# Fitting a nanobody to a helical Ruminococcus protein

The starting design is a 119-residue nanobody that has no reliably predicted way of sitting on its target, a DUF1492 domain-containing protein from Ruminococcus. Every structure and every effect on binding described here comes from computation, not from an experiment.

Target sequence: MTKEELRRYGSIHRELADIARRLKALEENKGCHGMAYGDTPHQRGEPLSEAQRYVEKKDALERLYKKKQCDLLEEQTKIEDAIDSLPPDLRRLMRYRYIDCMTCEQVCVEMPCSWGSFHNWHREALAEIEKFV

Starting nanobody: EVQLVESGGGLVKPGGSLRLSCAASGFTYFPLKQAWFRQAPGKEREFVSKINLLGRTEYADSVKGRFTISRDNAKNSLYLQMNSLRAEDTAVYYCARYISYYGEEDYIWGQGTLVTVSS

Computed backbone of the complex, before any changes:
């Protein structure tokens, strides 16, 4: 497994996080745009109402999320297969860093380990998984 | 419209068992991580168990060997089998779906279900 393949997983993960935040924000704003006084019949001719725009936006974001989630599952499986051959501590480090998307500081707390140990183990793990096809 | 609804809580004697369920509705997607948390009166919400997208599980040390997390993707549901219950397991149990990305976390929480373990 190459550094490029790890970066691709991280990129897809970031896209999913961004879409999830947009979906949450959309749900929080739904209540702020309640019924307008213009709920009278004379407004029914409008091409898109606020409610229609909400539904269309939510549907588009959910479709995109589902597509990206499938891509992430494929990439996550490759990462799990590549790290499965690592010693347990290196495997745990790689899961925290690349599957759980933790910062280096967070990984050091969770292991636990020092910064020096993290860098040495991380470098070793990367070298080993680059041999994996 | 997006909701998580827990069920299966109740009163149980020490040593007993309960199975919690969490049904998701309004979702056409699955977050990367699904988890159970609990909050006892006067305490902070604490981690109980999680399951990732590929089915890998983790447990808090206090529940290892007694609790089992599982899921049914076809039913869009998450479960927690709780065995050998103790008084200290008394809490409101919450399911969560979330994504975490480099120190940023975004959660969708259920309403909670009360579990009381007492004689």
């Amino acid at each position: 497994m190459t550094k490029e393949e790890l970066r691709r997983y991280g990129s897809i993960h970031r896209e999913l996080a961004d879409i999830a935040r947009r979906l949450k924000a959309l749900e929080e704003n739904k209540g702020c745009h309640g019924m307008a006084y213009g709920d009278t019949p004379h407004q029914r001719g409008e091409p898109l109402s606020e409610a229609q725009r909400y539904v269309e936006k939510k549907d588009a974001l959910e479709r995109l999320y589902k597509k990206k989630q499938c891509d992430l599952l494929e990439e996550q499986t490759k990462i799990e297969d590549a790290i499965d051959s690592l010693p347990p501590d290196l495997r745990r480090l790689m899961r925290y860093r690349y599957i759980d998307c933790m910062t280096c500081e967070q990984v050091c707390v969770e292991m636990p380990c020092s910064w020096g140990s993290f860098h040495n183990w991380h470098r070793e793990a990367l070298a080993e998984i680059e041999k994996f096809v | 419209e997006v909701q998580l609804v827990e069920s299966g809580g109740g009163l149980v004697k020490p040593g007993g068992s309960l199975r919690l369920s969490c049904a998701a509705s309004g979702f056409t997607y699955f977050p990367l991580k699904q988890a159970w948390f609990r909050q006892a009166p006067g305490k902070e919400r604490e981690f109980v168990s999680k399951i990732n997208l590929l089915g890998r599980t983790e447990y808090a040390d206090s529940v290892k060997g007694r609790f089992t997390i599982s899921r049914d993707n076809a039913k869009n549901s998450l479960y927690l089998q709780m065995n050998s219950l103790r008084a200290e397991d008394t809490a409101v149990y919450y399911c969560a779906r979330y994504i975490s990305y480099y120190g940023e976390e975004d959660y969708i929480w259920g309403q909670g279900t009360l579990v009381t373990v007492s004689s």

Residues are numbered sequentially along each chain, not by an antibody scheme. Each variant is built on the best design so far and compared with it.

## 1. S100Q+E104D

Suppose S100Q+E104D goes into the binder's CDR3 loop. What happens to binding? Predicted binding decreases. One replacement lengthens a polar side chain and the other shortens an acidic one. Neither design settles into a dependable pose, so contacts cannot explain the drop.

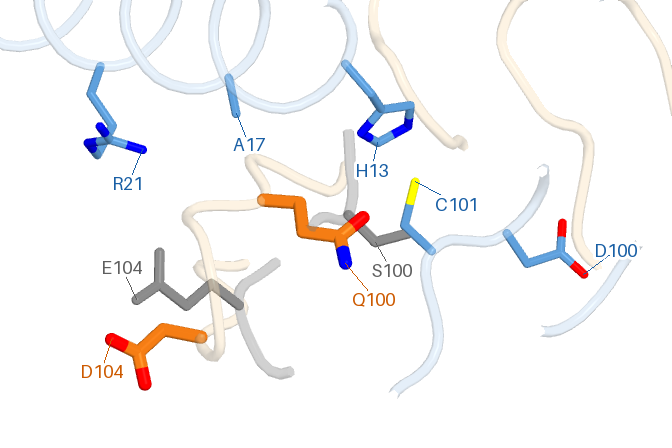
S100Q+E104D with target H13, A17, R21, D100 and C101, showing old side chains in gray, new ones in orange and target residues in blue. Each close-up shows one of several predicted models, with close polar atoms joined by dashes; a bond that most other predictions lack is treated as absent in the text.

## 2. T28R

Consider T28R, in CDR1. Does it raise, lower or preserve binding? It lowers computed binding. A small hydroxyl-bearing residue becomes long and positively charged, but the nanobody's placement stays too uncertain to say why that matters.

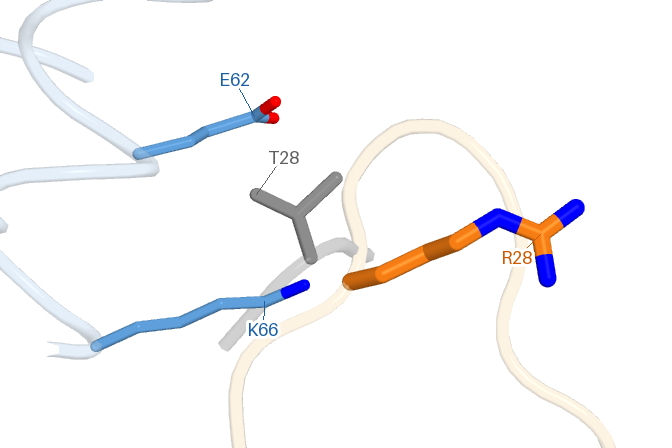
T28R with target E62 and K66.

## 3. L32V+K33Q

Relative to the starting design, is the CDR1 variant L32V+K33Q a tighter or a looser binder? Looser, by prediction. It shortens a hydrophobic side chain and removes a positive charge. Again there is no trustworthy pose to interpret, and the starting design stays.

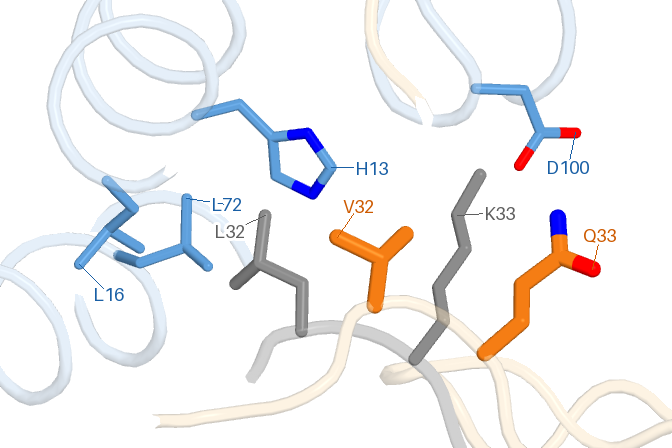
L32V+K33Q with target H13, L16, L72 and D100.

## 4. L32D+E104D+D106V

Would L32D+E104D+D106V help or hurt the interaction? It helps in the model, and this becomes the best design so far.

The nanobody now takes a definite position. In CDR1, D32 rests against target H13 and hydrogen-bonds to it. In CDR3, D104 forms a salt bridge with target R21, while V106 lies against target A20 and R21. Valine plausibly suits the alanine methyl group and the arginine's hydrocarbon stem, but the replacements arrive together, so none can take the credit alone.

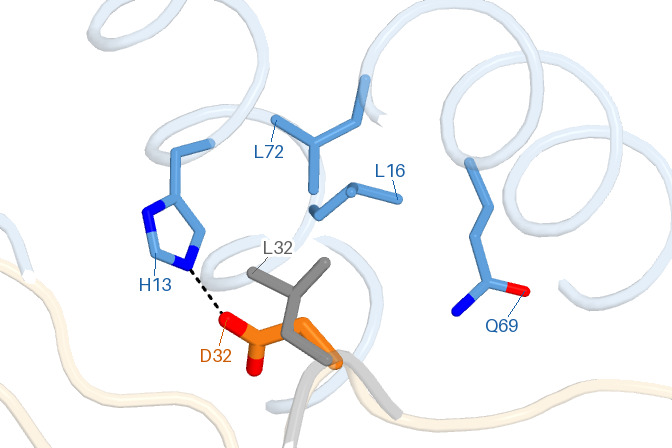
L32D with target H13, L16, Q69 and L72.

## 5. F30D

What happens to binding if F30D is introduced in CDR1? Modelled binding decreases. Binder F30 hydrogen-bonds to target Q69 through its backbone, which aspartate could also do in principle, yet the pose becomes uncertain. The added negative charge may be unwelcome, though that contact alone does not explain the result.

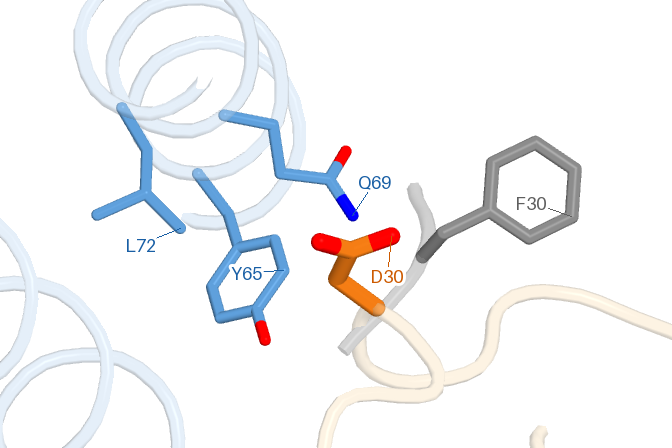
F30D with target Y65, Q69 and L72.

## 6. Y101L+Y102M

Take Y101L+Y102M, in CDR3. Does it raise, lower or preserve binding? It lowers predicted binding. Binder Y101 lies across target G10, H13, R14 and C101. Binder Y102 touches target C101, M102 and T103, with a backbone-to-backbone hydrogen bond to C101. With both rings exchanged for nonaromatic hydrophobic side chains, no clear pose remains. Either replacement could be responsible.

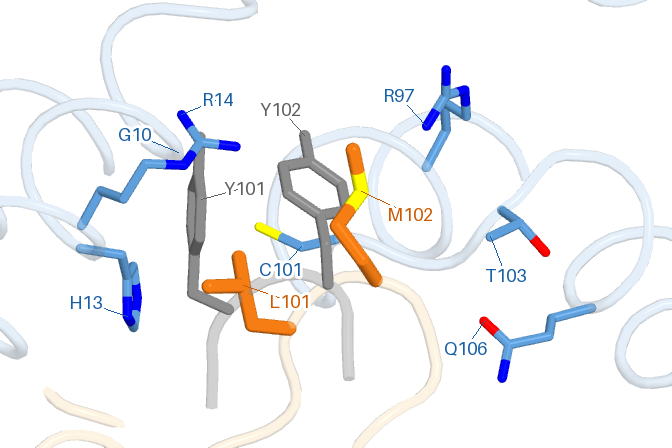
Y101L+Y102M with target residues including G10, H13, R14, C101 and T103.

## 7. F30Q

Compared with the best design so far, is F30Q tighter or looser? It is predicted to be tighter, and is carried forward.

The backbone hydrogen bond to target Q69 survives. Elsewhere, binder Y29 gains contact with target K66, binder I99 trades target Y65 for H13, and binder E58 comes near the like-charged target E110. Since aspartate fared worse here, a neutral polar side chain may suit the position, perhaps by letting the loops settle differently.

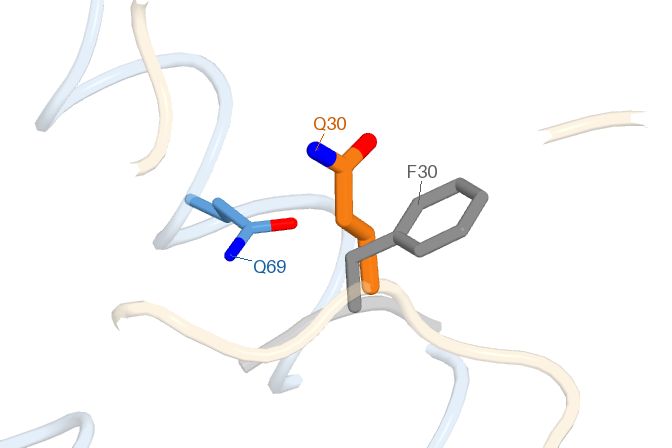
F30Q with target Q69.

## 8. S100Q+Y101S

Would S100Q+Y101S, in CDR3, help or hurt? It helps greatly in the model, and both replacements are kept.

Binder S100 had a backbone hydrogen bond to target H13, whereas Q100 only grazes target H13, D100, C101 and Q106. Binder S101 gives up the tyrosine's broad contact and hydrogen-bonds to H13. The gain comes despite binder T28 losing its backbone hydrogen bond to target K66 and binder Y102 leaving target T103. A small polar residue may fit beside H13 more comfortably than a ring does.

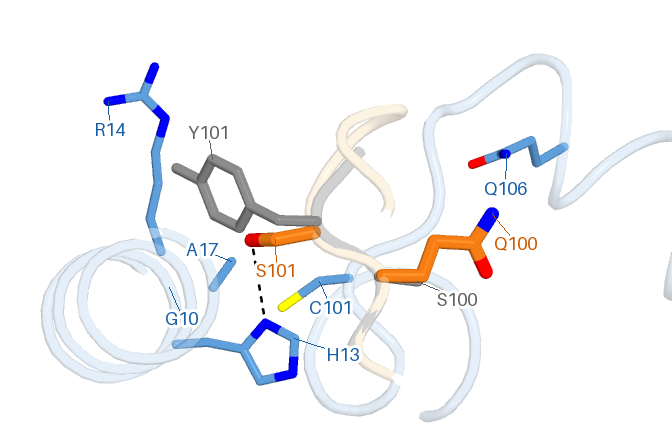
S100Q+Y101S with target G10, H13, R14, A17, C101 and Q106.

## 9. I99N

Suppose I99N is introduced in CDR3. What happens to binding? Computed binding falls sharply. Binder I99 nestles against target H13, L16 and A17, a largely nonpolar stretch of helix. With asparagine, the nanobody can no longer be placed reliably. The likely reason is that a polar amide cannot replace that hydrophobic fit.

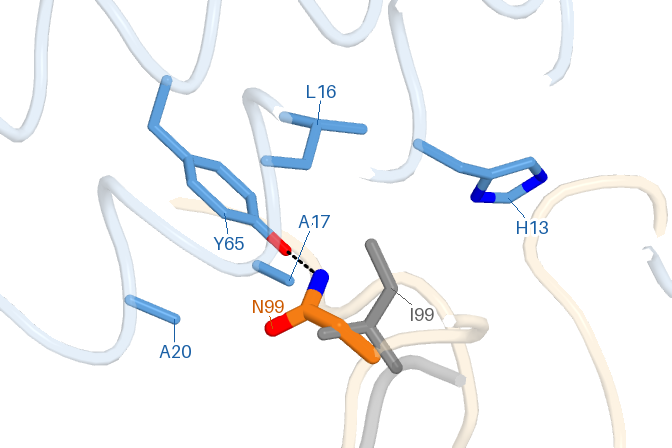
I99N with target H13, L16, A17, A20 and Y65.

## 10. S101Y

Consider S101Y, which restores the tyrosine while keeping binder Q100. Does it raise, lower or preserve binding? It lowers predicted binding by a wide margin.

The ring again covers target G10, H13, R14 and C101, but the hydrogen bond to H13 disappears. Binder K50 takes over from binder R56 in a salt bridge to target D100, and binder T28 and E58 gain hydrogen bonds to target K66 and Y96, respectively. This reversal isolates position 101: in this setting, serine is favored even though tyrosine touches more of the target.

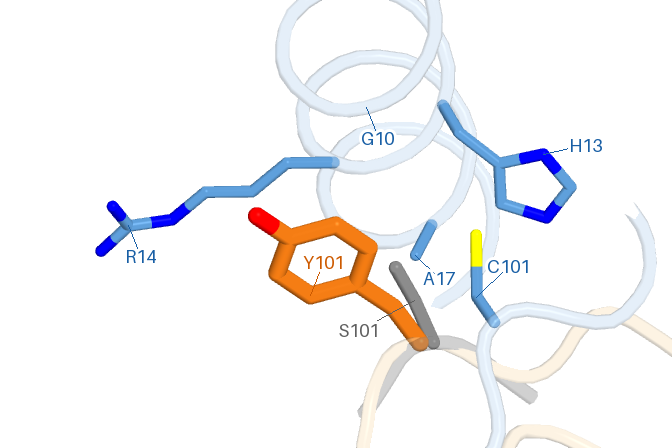
S101Y with target G10, H13, R14, A17 and C101.

## 11. L53N+E58H+S101T

Is L53N+E58H+S101T tighter or looser than the best design so far? Much looser, by prediction.

In CDR2, L53 leans on target Q69 and L73, while N53 only brushes L73 and Q76. Binder H58 removes an acid near target D100 and E110 and hydrogen-bonds to target Y96. Binder T101 keeps the bond to target H13 and also touches R14. However, binder L54 loses target L73, and binder K33 loses its salt bridge to D100. These losses may outweigh the gains, though no replacement is isolated.

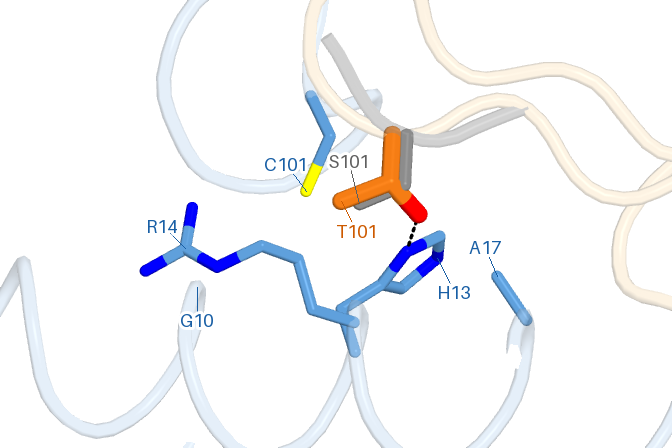
S101T with target G10, H13, R14, A17 and C101.

## 12. D32L+Y102F

Would D32L+Y102F help or hurt? It hurts the modelled interaction badly. Binder L32 touches target H13, L16, Q69 and L72 but cannot make aspartate's hydrogen bond to H13. Binder F102 retains the backbone bond to target C101, while its ring trades target M102 for G10 and R14. Binder E1 also meets target K30. Losing a polar partner for H13 is a plausible cause, but so is the altered ring contact.

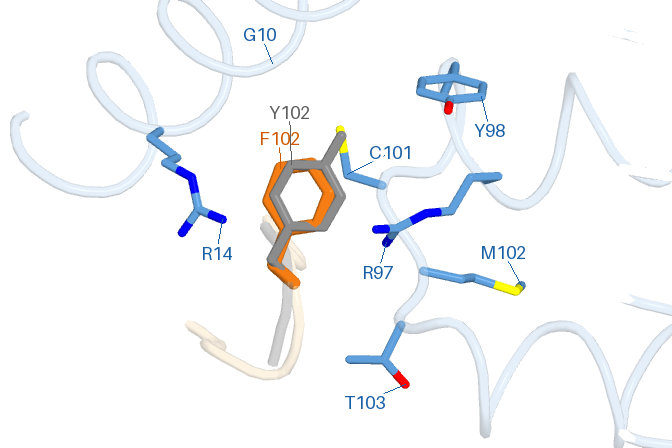
Y102F with target residues including G10, R14, C101 and M102.

## 13. S101Y+D104G

What happens to binding with S101Y+D104G in CDR3? Predicted binding drops steeply.

This time the tyrosine lies against target R14 and A17 and hydrogen-bonds to R21, replacing serine's bond to H13. Glycine gives up the faint contact between binder D104 and R21, and binder V106 loses target K24. New hydrogen bonds from binder T28, Q100 and Y102 do not compensate. S101Y is already costly alone, so glycine's share is unclear.

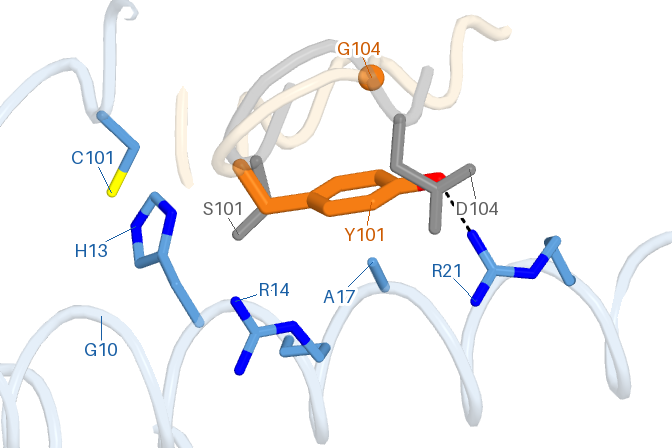
S101Y+D104G with target G10, H13, R14, A17, R21 and C101.

## 14. R56T+Y107H

Take R56T+Y107H. Does it raise, lower or preserve binding? It roughly preserves computed binding, and is not carried forward.

In CDR2, R56 forms salt bridges with target E80 and D100 but also presses against the positive target R95. Threonine makes no lasting contact, so attraction and repulsion may be lost in similar measure. In CDR3, H107 keeps the backbone hydrogen bond to target K24, and binder Q100 gains a bond to the backbone of target D100, which may also compensate.

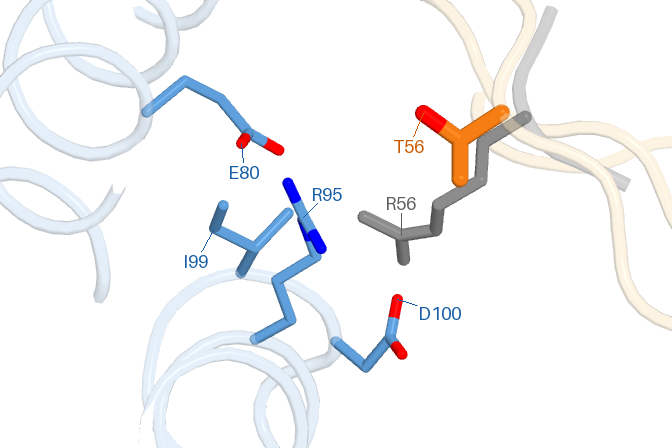
R56T with target E80, R95, I99 and D100.

## 15. L54Y

Relative to the best design so far, is the CDR2 variant L54Y tighter or looser? It is expected to be far looser.

Leucine sits against target L73 and Q76. Tyrosine keeps both, reaches target L72 and hydrogen-bonds to target Y9 and Q76. Other contacts shift too: notably, binder K33 loses its salt bridge to target D100, and binder I99 trades target H13 for R21. The larger ring may win local contacts by nudging the rest of the interface out of place.

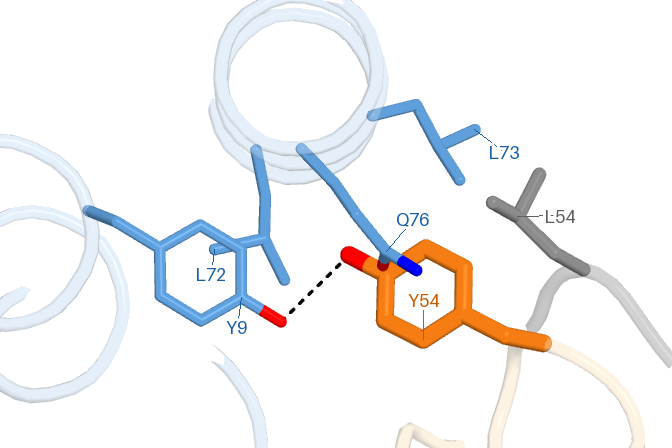
L54Y with target Y9, L72, L73 and Q76.

## 16. G26Y+Y102N+Y107F

Would G26Y+Y102N+Y107F help or hurt? It hurts predicted binding severely.

In CDR1, G26 has a backbone hydrogen bond to target K58, while Y26 merely skims target E62. Binder V2 and T28 also lose their close fit against target E27 and E62, respectively. Binder N102 and F107 keep the backbone bonds to target C101 and K24, but N102 exchanges the ring's contacts for a hydrogen bond to target R97. Losing either the flexible glycine or the ring at 102 could account for the decline.

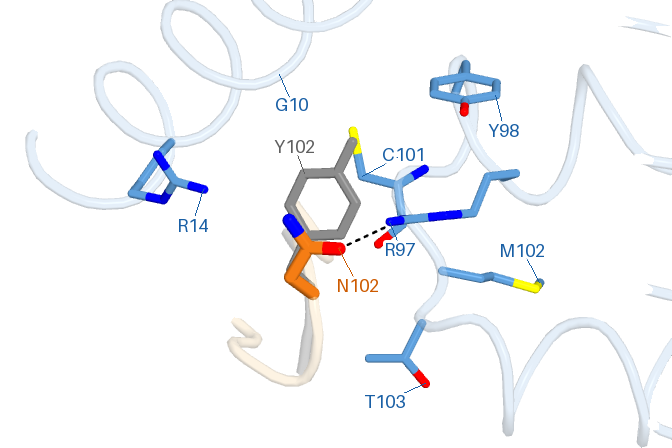
Y102N with target residues including R97, C101 and M102.

## 17. V106W

Suppose V106W goes into CDR3. What happens to binding? Modelled binding decreases substantially. Valine fits against target A20, R21 and K24 along one face of a helix, and tryptophan leaves the nanobody without a credible pose. Its double ring is probably too large for that spot.

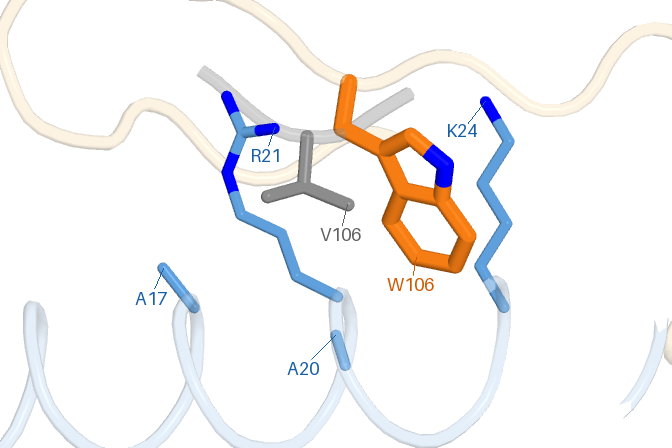
V106W with target A17, A20, R21 and K24.

## What this target wants from a binder

The best design overall is variant 8, which carries F30Q+L32D+S100Q+Y101S+E104D+D106V. It is predicted to bind far better than the starting design, and its interface is modelled with confidence.

Final nanobody: EVQLVESGGGLVKPGGSLRLSCAASGFTYQPDKQAWFRQAPGKEREFVSKINLLGRTEYADSVKGRFTISRDNAKNSLYLQMNSLRAEDTAVYYCARYIQSYGDEVYIWGQGTLVTVSS

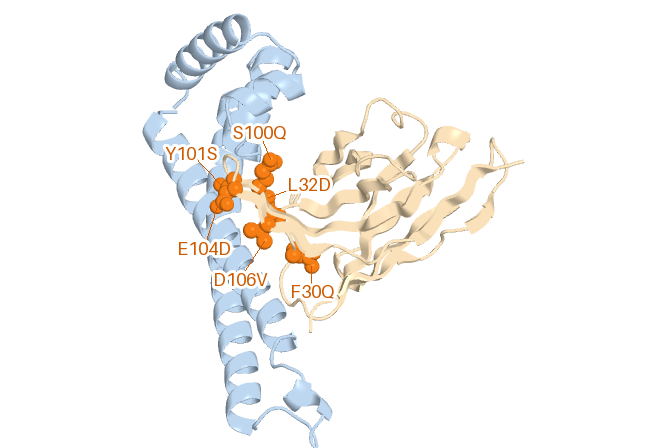
The whole final complex, with the target in pale blue, the binder in pale orange and side chains that differ from the start as orange spheres.

The predictions favor small hydrogen-bonding partners for target H13, supplied by binder D32 and S101. The case for serine over tyrosine is direct, whereas position 32 only ever changes alongside others. At binder position 30, glutamine is favored over both phenylalanine and aspartate.

They also favor moderately sized hydrophobic side chains against the target's helices: binder I99 on L16 and A17, binder V106 on A20, R21 and K24, and binder L53 and L54 around L73. Single replacements argue against asparagine at 99, tyrosine at 54 and tryptophan at 106.

With less direct support, the predictions favor keeping binder K33 paired with target D100, binder Y102 against target C101 and M102, and glycine at binder position 26. Binder R56 and Y107 appear more tolerant of change. Above all, they argue against adding bulk just to gain contacts, since a side chain that touches more of this target can still leave the design with weaker predicted binding.